The target is guanylate kinase from Trichodesmium erythraeum.

Target sequence: MQTGKLIVLTGPSGVGKGTLLSCLLHRHPGLAFSVSVTTRSPRPGEVEGKSYFFVDHDQFREMIESEELLEWAEYAGNFYGTPRVPVIENIEQGRSMILEIELQGARQIQRTFPDALRIFILPPSMAELEERLWGRGQDSEEAITKRLQRATEELEAATEFDIQLVNDSIEDTLQNLDKILFHFRE

Starting minibinder: MIMEKLIKQAEIIVEKTKSSEDKNFAGNLIKLGVRVIEEGEAIDPIMIEMIKKDVKKLEKNLQ

The two are predicted to dock like this:
């Protein structure tokens, strides 16, 4: 039995999820990422089925009611969600998938796909997270304070996840992810 | 800016490549880049360098 694994990756803004994912994809080109469904209008050049599956609000509501989404959330007046069927098809074909999603969505996955492996990425400390956010130099003090407040709330939820990984050294974090995702022992 | 350029290059690869493996890889690079932009995540040099390296490799495979 060679089914793939659904992996949920969650963590606060500034923790380095995008960097980790770019490195992970480079090391494992065969991993799949899910294409989200959104009610946002496509931007020029965006390709249906590659960037997003674009639907209107009524269609999105029907997908929720029909349980066609593993998780969904509202962001900036638009809805975003993870379609169930493409995820199941990839997993059944033996292709592991990564969902990089917010905490609210990760909580829904616990119910809608309980076999998923949910990983929470932690900063080495709140001080280091704050330093990274301020290092941009372009955000207002109010914006950074709101992001830190949200990060604090999200960190309190880390124990809800199967695995907590501190992202201090990117190489160490990647080695730990490799072990978790592919069950290799050294 | 730079991430949007890399996404557009990956989209061209998806359209032109005859390799199903390369099509999947370029598609994953698009998904990653789009998600990073949508979340407003800080784009660091390591992320850009990895994506650039992978896009360049995929572009060479078109030749």
């Amino acid at each position: 039995m060679q089914t793939g694994k659904l992996i949920v990756l969650t963590g606060p803004s500034g923790v380095g999820k995008g960097t980790l994912l770019s490195c992970l994809l480079h090391r494992h080109p065969g991993l799949a990422f899910s294409v989200s469904v959104t009610t946002r209008s496509p931007r020029p050049g965006e390709v249906e089925g590659k960037s997003y599956f674009f639907v209107d609000h009524d269609q999105f509501r029907e997908m929720i009611e029909s349980e066609e989404l593993l998780e969904w959330a509202e962001y900036a007046g638009n809805f975003y969600g993870t379609p169930r069927v493409p995820v199941i098809e990839n997993i059944e074909q033996g292709r592991s998938m990564i969902l990089e999603i917010e905490l609210q969505g990760a909580r829904q996955i616990q119910r809608t796909f309980p076999d998923a492996l949910r990983i929470f990425i932690l900063p080495p400390s709140m001080a280091e997270l704050e330093e990274r956010l301020w290092g941009r130099g372009q955000d207002s003090e109010e914006a950074i304070t709101k992001r830190l407040q949200r990060a604090t709330e999200e960190l309190e939820a880390a124990t809800e996840f199967d695995i907590q990984l501190v992202n201090d050294s990117i190489e160490d974090t990647l080695q730990n992810l490799d072990k978790i995702l592919f069950h290799f022992r050294e | 800016m730079i991430m949007e350029k890399l996404i557009k290059q990956a989209e061209i690869i998806v359209e032109k490549t005859k390799s199903s493996e390369d099509k999947n890889f370029a598609g994953n690079l698009i998904k990653l880049g789009v998600r990073v932009i949508e979340e407003g995540e800080a784009i660091d040099p390591i992320m850009i360098e990895m994506i650039k390296k992978d896009v360049k490799k995929l572009e060479k495979n078109l030749q």

All structures and binding effects described here are computed, not measured.

## Mutant 1: D44A

D44A removes the charge of the binder's loop residue Asp44. The starting design has no reliable pose, so its residues have no assignable contacts. Modelled with the target, the mutant is seemingly a weaker binder. Its placement is also uncertain, leaving the drop unexplained.

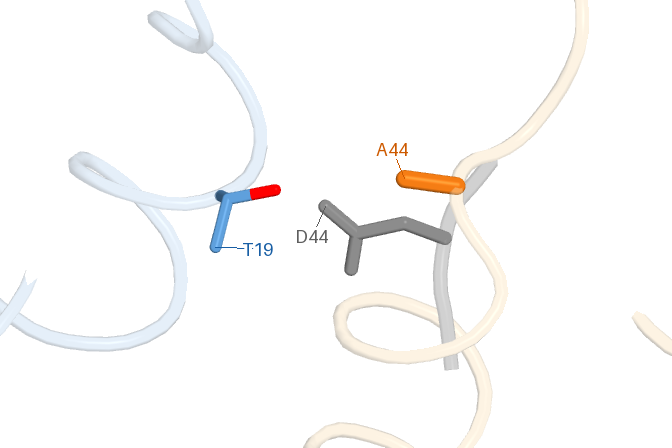
D44A near the target's Thr19, with the old side chain gray, the new one orange and target residues blue. Here and below, any dashes link polar atoms that lie close in one sampled model; the description keeps to bonds found in a majority of the models.

## Mutant 2: L32F, R35N, D44A

Here D44A joins an aromatic replacement for Leu32 and a shorter, neutral one for Arg35, both in the binder's second helix. The trio is expected to weaken binding relative to the start. No dependable pose emerges, and the mutations' effects cannot be separated.

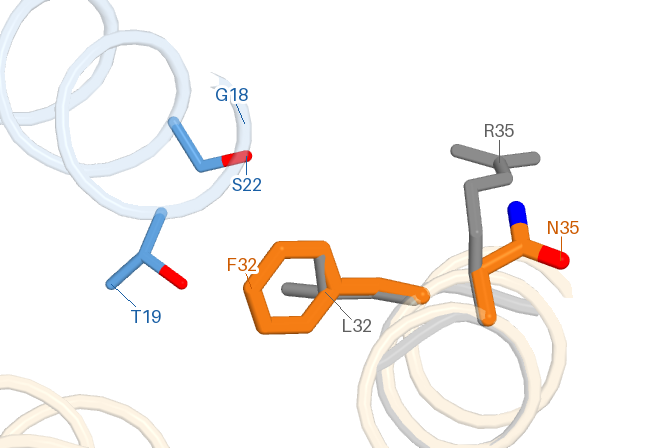
L32F and R35N near the target's Gly18, Thr19 and Ser22, with the old binder laid onto the new pose.

## Mutant 3: N24A, N28I

The binder's Asn24 and Asn28, also in helix 2 and without known partners, become nonpolar. In the computational screen, the pair is predicted to weaken binding. The complex remains too uncertain to say why.

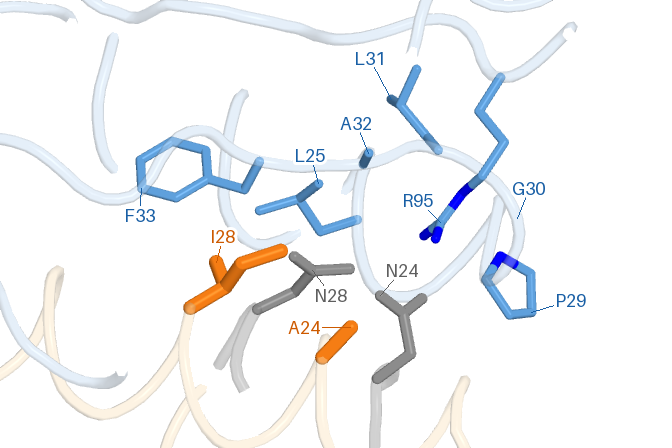
N24A and N28I near the target's Leu25, Phe33 and Arg95.

## Mutant 4: A42T

A42T gives the binder's loop residue Ala42 a branched, hydroxyl-bearing side chain. In the model, it appears to impair binding. Neither version has trustworthy contacts to interpret, and the starting design remains the current lead.

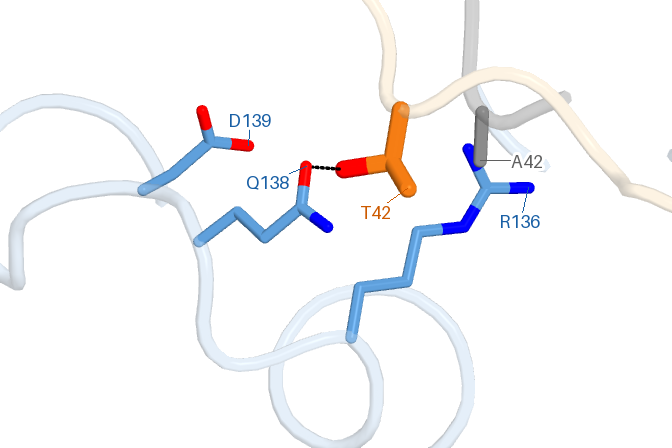
A42T near the target's Arg136, Gln138 and Asp139.

## Mutant 5: K31H

K31H replaces Lys31, in helix 2 of the still unplaced binder, with histidine. This is predicted to make the binder more potent, and the mutant becomes the current lead. A credible pose now appears, with His31 against the target's Phe33. A compact ring probably settles there more readily than a flexible, charged chain.

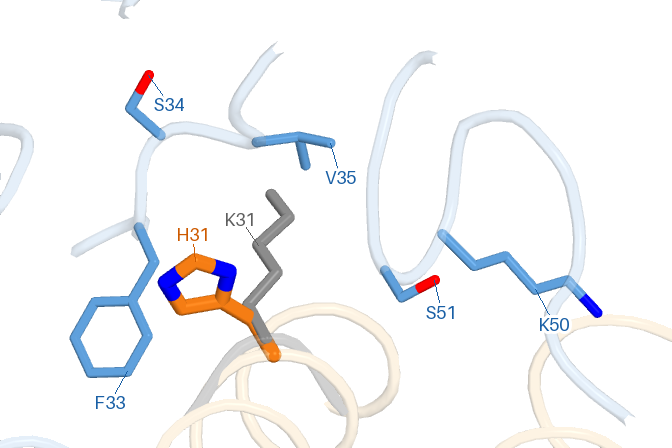
K31H beside the target's Phe33, Ser34, Val35, Lys50 and Ser51.

## Mutant 6: N24M, F25H, K53E

In the binder's helix 2, Asn24 grazes the target's Pro29, Leu31, Ala32 and Arg95, while Phe25 rests on its Leu25 and Pro29. Lys53, in helix 3, lies against the target's His26. Together, N24M, F25H and K53E push predicted binding upward, and all are kept.

Met24 packs against the target's Gly30 and Arg95, His25 retains the same partners, and Glu53 only brushes His26. Methionine's longer reach may help, but no mutation is tested alone.

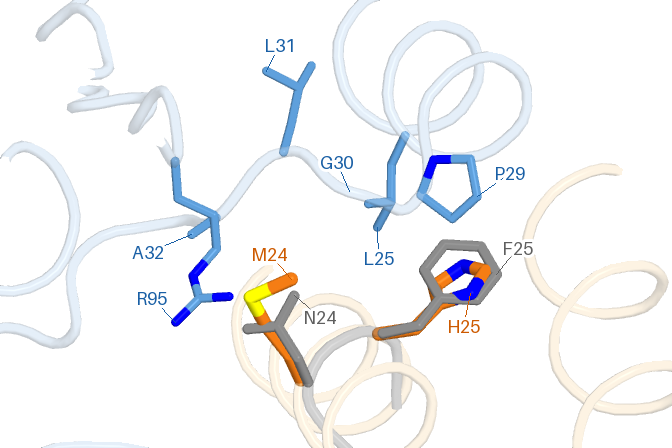
N24M and F25H near the target's Leu25, Pro29, Gly30 and Arg95.

## Mutant 7: M50H

The binder's Met50, in helix 3, contacts the target's Ser22, Cys23 and His26. The modelled M50H variant seems to bind more weakly and is dropped. His50 loses Ser22, the binder's Ile46 leaves the target's Thr19, and its Glu38 loses a hydrogen bond to the target's Tyr80. A rigid, polar ring may fit poorly here and shift the binder.

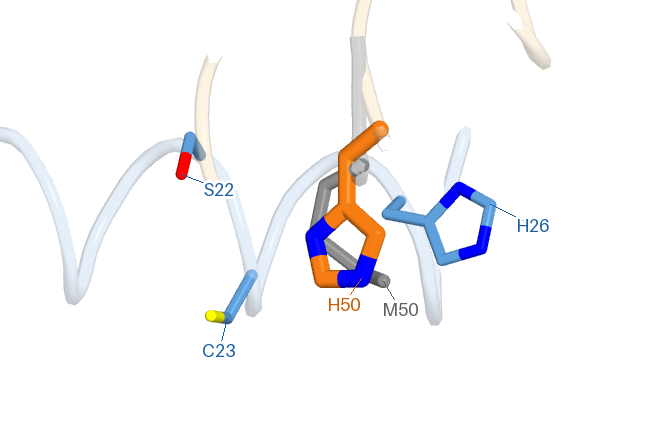
M50H facing the target's Ser22, Cys23 and His26.

## Mutant 8: E53Y

E53Y puts an aromatic ring at the binder's Glu53, which just skims the target's His26. It is expected to weaken binding greatly, so glutamate stays. Tyr53 does pack against His26, so the contacts do not explain the loss. More contact need not mean a better design.

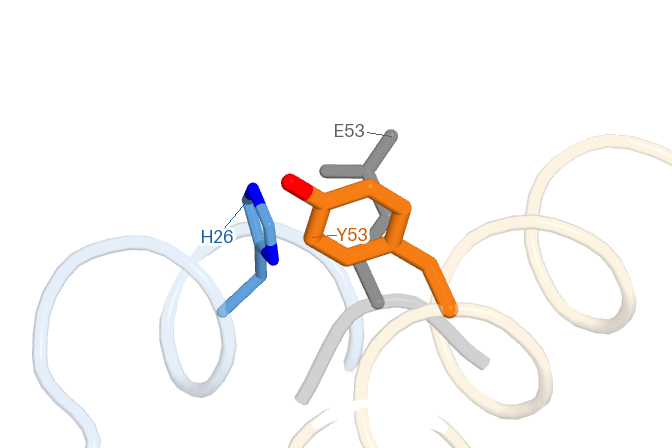
E53Y beside the target's His26.

## Mutant 9: E38M

The binder's Glu38, in helix 2, forms a salt bridge with the target's Arg40 and hydrogen bonds with its Tyr52 and Tyr80. The screen predicts that E38M weakens binding, and it is discarded. Met38 touches Arg40 and Tyr52 but replaces none of those bonds. This site probably needs the carboxylate, which complements both a positive charge and tyrosine hydroxyls.

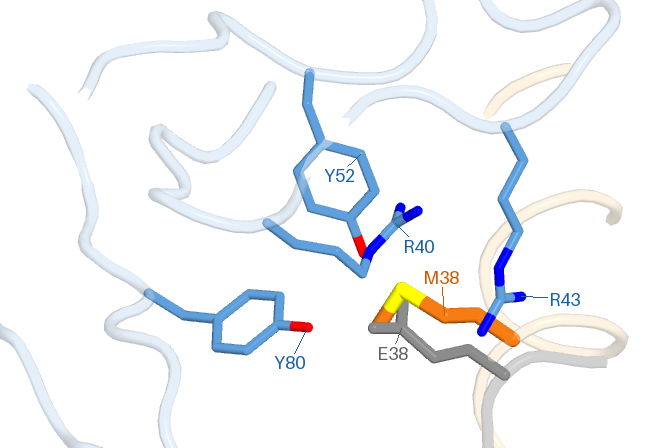
E38M among the target's Arg40, Arg43, Tyr52 and Tyr80.

## Mutant 10: V36I

V36I slightly enlarges Val36, a helix 2 residue of the binder with no consistent target partner. It appears to have essentially no effect on computed binding and is not kept. Ile36 also lacks steady contact, which likely explains the result. Elsewhere, the binder's Ile51 reaches the target's Ser22, while its Val14 leaves the target's Lys50.

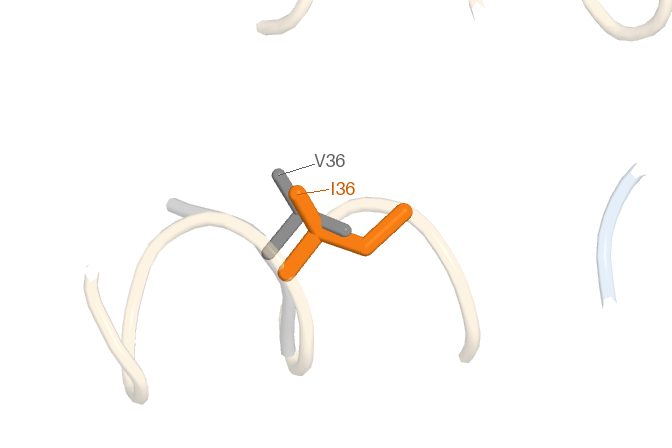
V36I, with no target residue close enough to draw.

## Mutant 11: R35W

The binder's Arg35 makes only glancing contact with the target's Ser36, Tyr52 and Glu100. R35W renders the binder more potent in the prediction, giving a new lead.

Trp35 packs against the target's Lys17, Gly18, Leu21 and Glu100, and hydrogen bonds to Glu100. Indole plausibly suits this site because it combines a broad nonpolar face with an NH donor. The binder's Glu39 also no longer sits close to Glu100, perhaps easing repulsion, although its Met47 loses the target's Thr19.

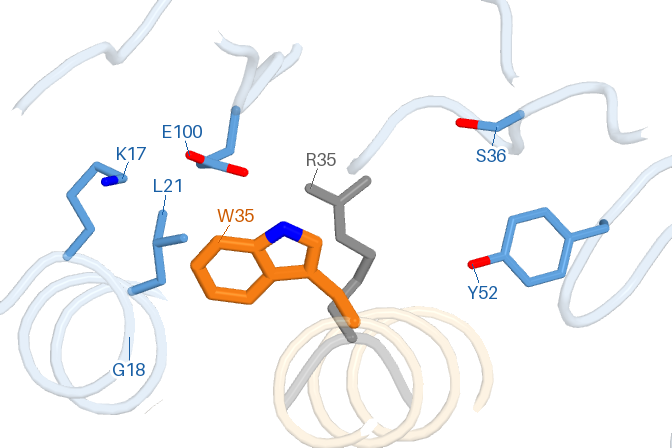
R35W among the target's Lys17, Gly18, Leu21 and Glu100.

## Mutant 12: N28S, M50A

The binder's Asn28 touches the target's Leu25 and hydrogen bonds to the backbone of its Leu31 and Phe33. Met50 still meets the target's Ser22, Cys23 and His26. Shrinking both with N28S and M50A moves predicted binding upward, and both are carried forward.

Ser28 keeps Leu25 and the Phe33 backbone bond, and now packs on Phe33 too. Ala50 retains Ser22 and His26. The binder's Glu21 gains a salt bridge to the target's Arg95, while its His25 and Leu29 leave the target's Leu25. Smaller side chains may let the helices seat better, though neither mutation can be credited alone.

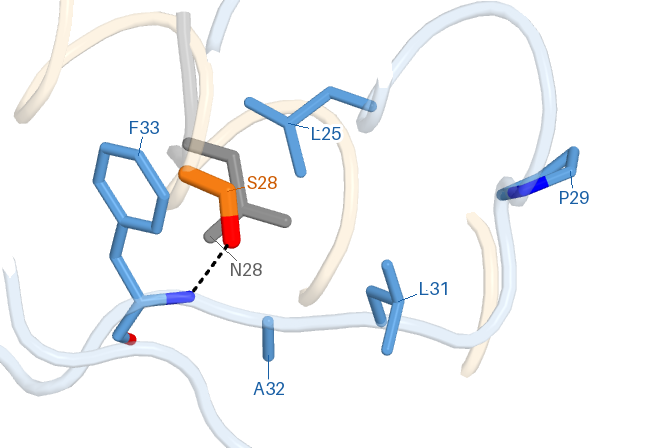
N28S near the target's Leu25, Leu31 and Phe33.

## Mutant 13: W35H, I46F, E53N

These mutations replace the binder's Trp35 at the target's Lys17, Gly18, Leu21 and Glu100, its Ile46 against Thr19, and its Glu53, now hydrogen bonded to His26. Modelled in complex, the variant is seemingly a far weaker binder and is set aside. It has no reliable pose. Losing the large indole is a plausible cause, but either other mutation could contribute.

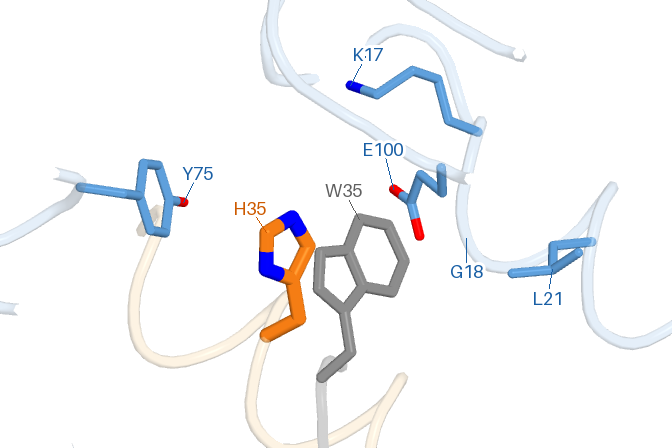
W35H near the target's Lys17, Gly18, Leu21, Tyr75 and Glu100.

## Mutant 14: E39N

The binder's Glu39, in helix 2, rests against the target's Tyr75. E39N, which shortens and neutralizes it, is expected to weaken binding severely, so the current lead stands. The pose becomes uncertain. Length or charge may matter, but the Tyr75 contact hardly accounts for so large an effect.

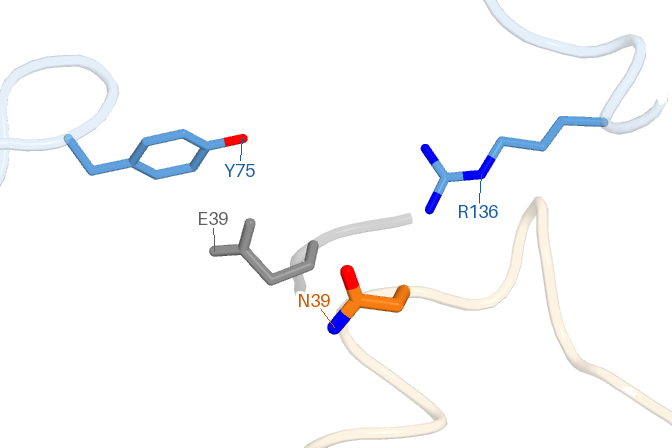
E39N near the target's Tyr75 and Arg136.

## Mutant 15: V34A

The binder's Val34, in helix 2, leans on the target's Tyr52. In the screen, V34A is predicted to strengthen binding, and it is kept.

Ala34 touches both Ser51 and Tyr52. The binder's His31 gains packing against the target's Val35 and Ser36 and a hydrogen bond to its Ser34 backbone. Removing bulk probably lets the helix approach more closely, outweighing the lost salt bridges from the binder's Glu21 and Glu38 to the target's Arg95 and Arg43, respectively.

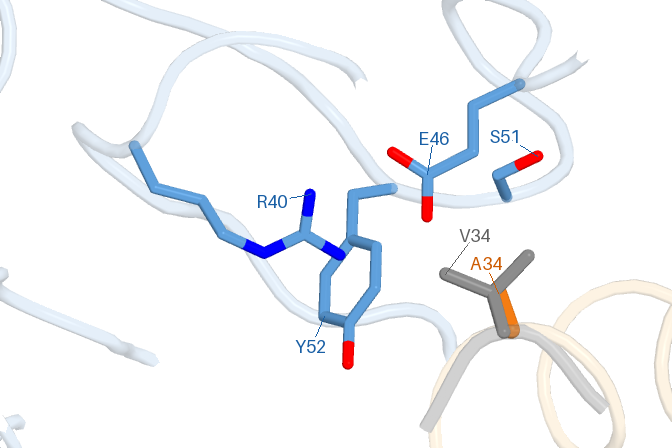
V34A near the target's Arg40, Glu46, Ser51 and Tyr52.

## What this target wants

The best design is mutant 15, carrying N24M, F25H, N28S, K31H, V34A, R35W, M50A and K53E. It has a confidently modelled interface and is predicted to bind far better than the start.

Final sequence: MIMEKLIKQAEIIVEKTKSSEDKMHAGSLIHLGAWVIEEGEAIDPIMIEAIKEDVKKLEKNLQ

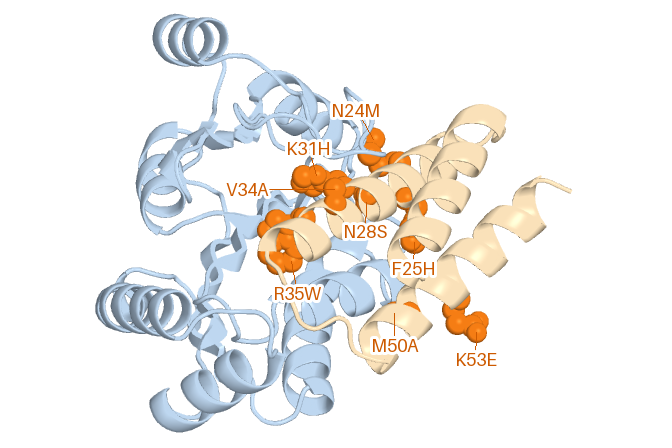
The final complex, with the target pale blue, the binder pale orange and side chains that differ from the start as orange spheres.

The predictions favor an interface built mainly on the binder's second helix. They favor histidine at 31, packing on the target's Phe33 and bonding to its Ser34 and Ser51 backbone, and a small residue at 34 against Tyr52. Position 35 suits a large aromatic donor reaching the target's Leu21 and Glu100, while 38 suits a carboxylate for Arg40, Tyr52 and Tyr80. Glutamate is preferred to asparagine at 39.

Support comes from the binder's Asp44, Ile46 and Met47 around the target's Thr19, and its Asp54 bonding to His26. The binder's Met24, His25, Ser28, Ala50 and Glu53 also belong to the favored design, though each arrived alongside other mutations.

The predictions argue against removing the acids at binder positions 38, 39 or 44, and against histidine at 50 or tyrosine at 53, where both rings face the target's His26.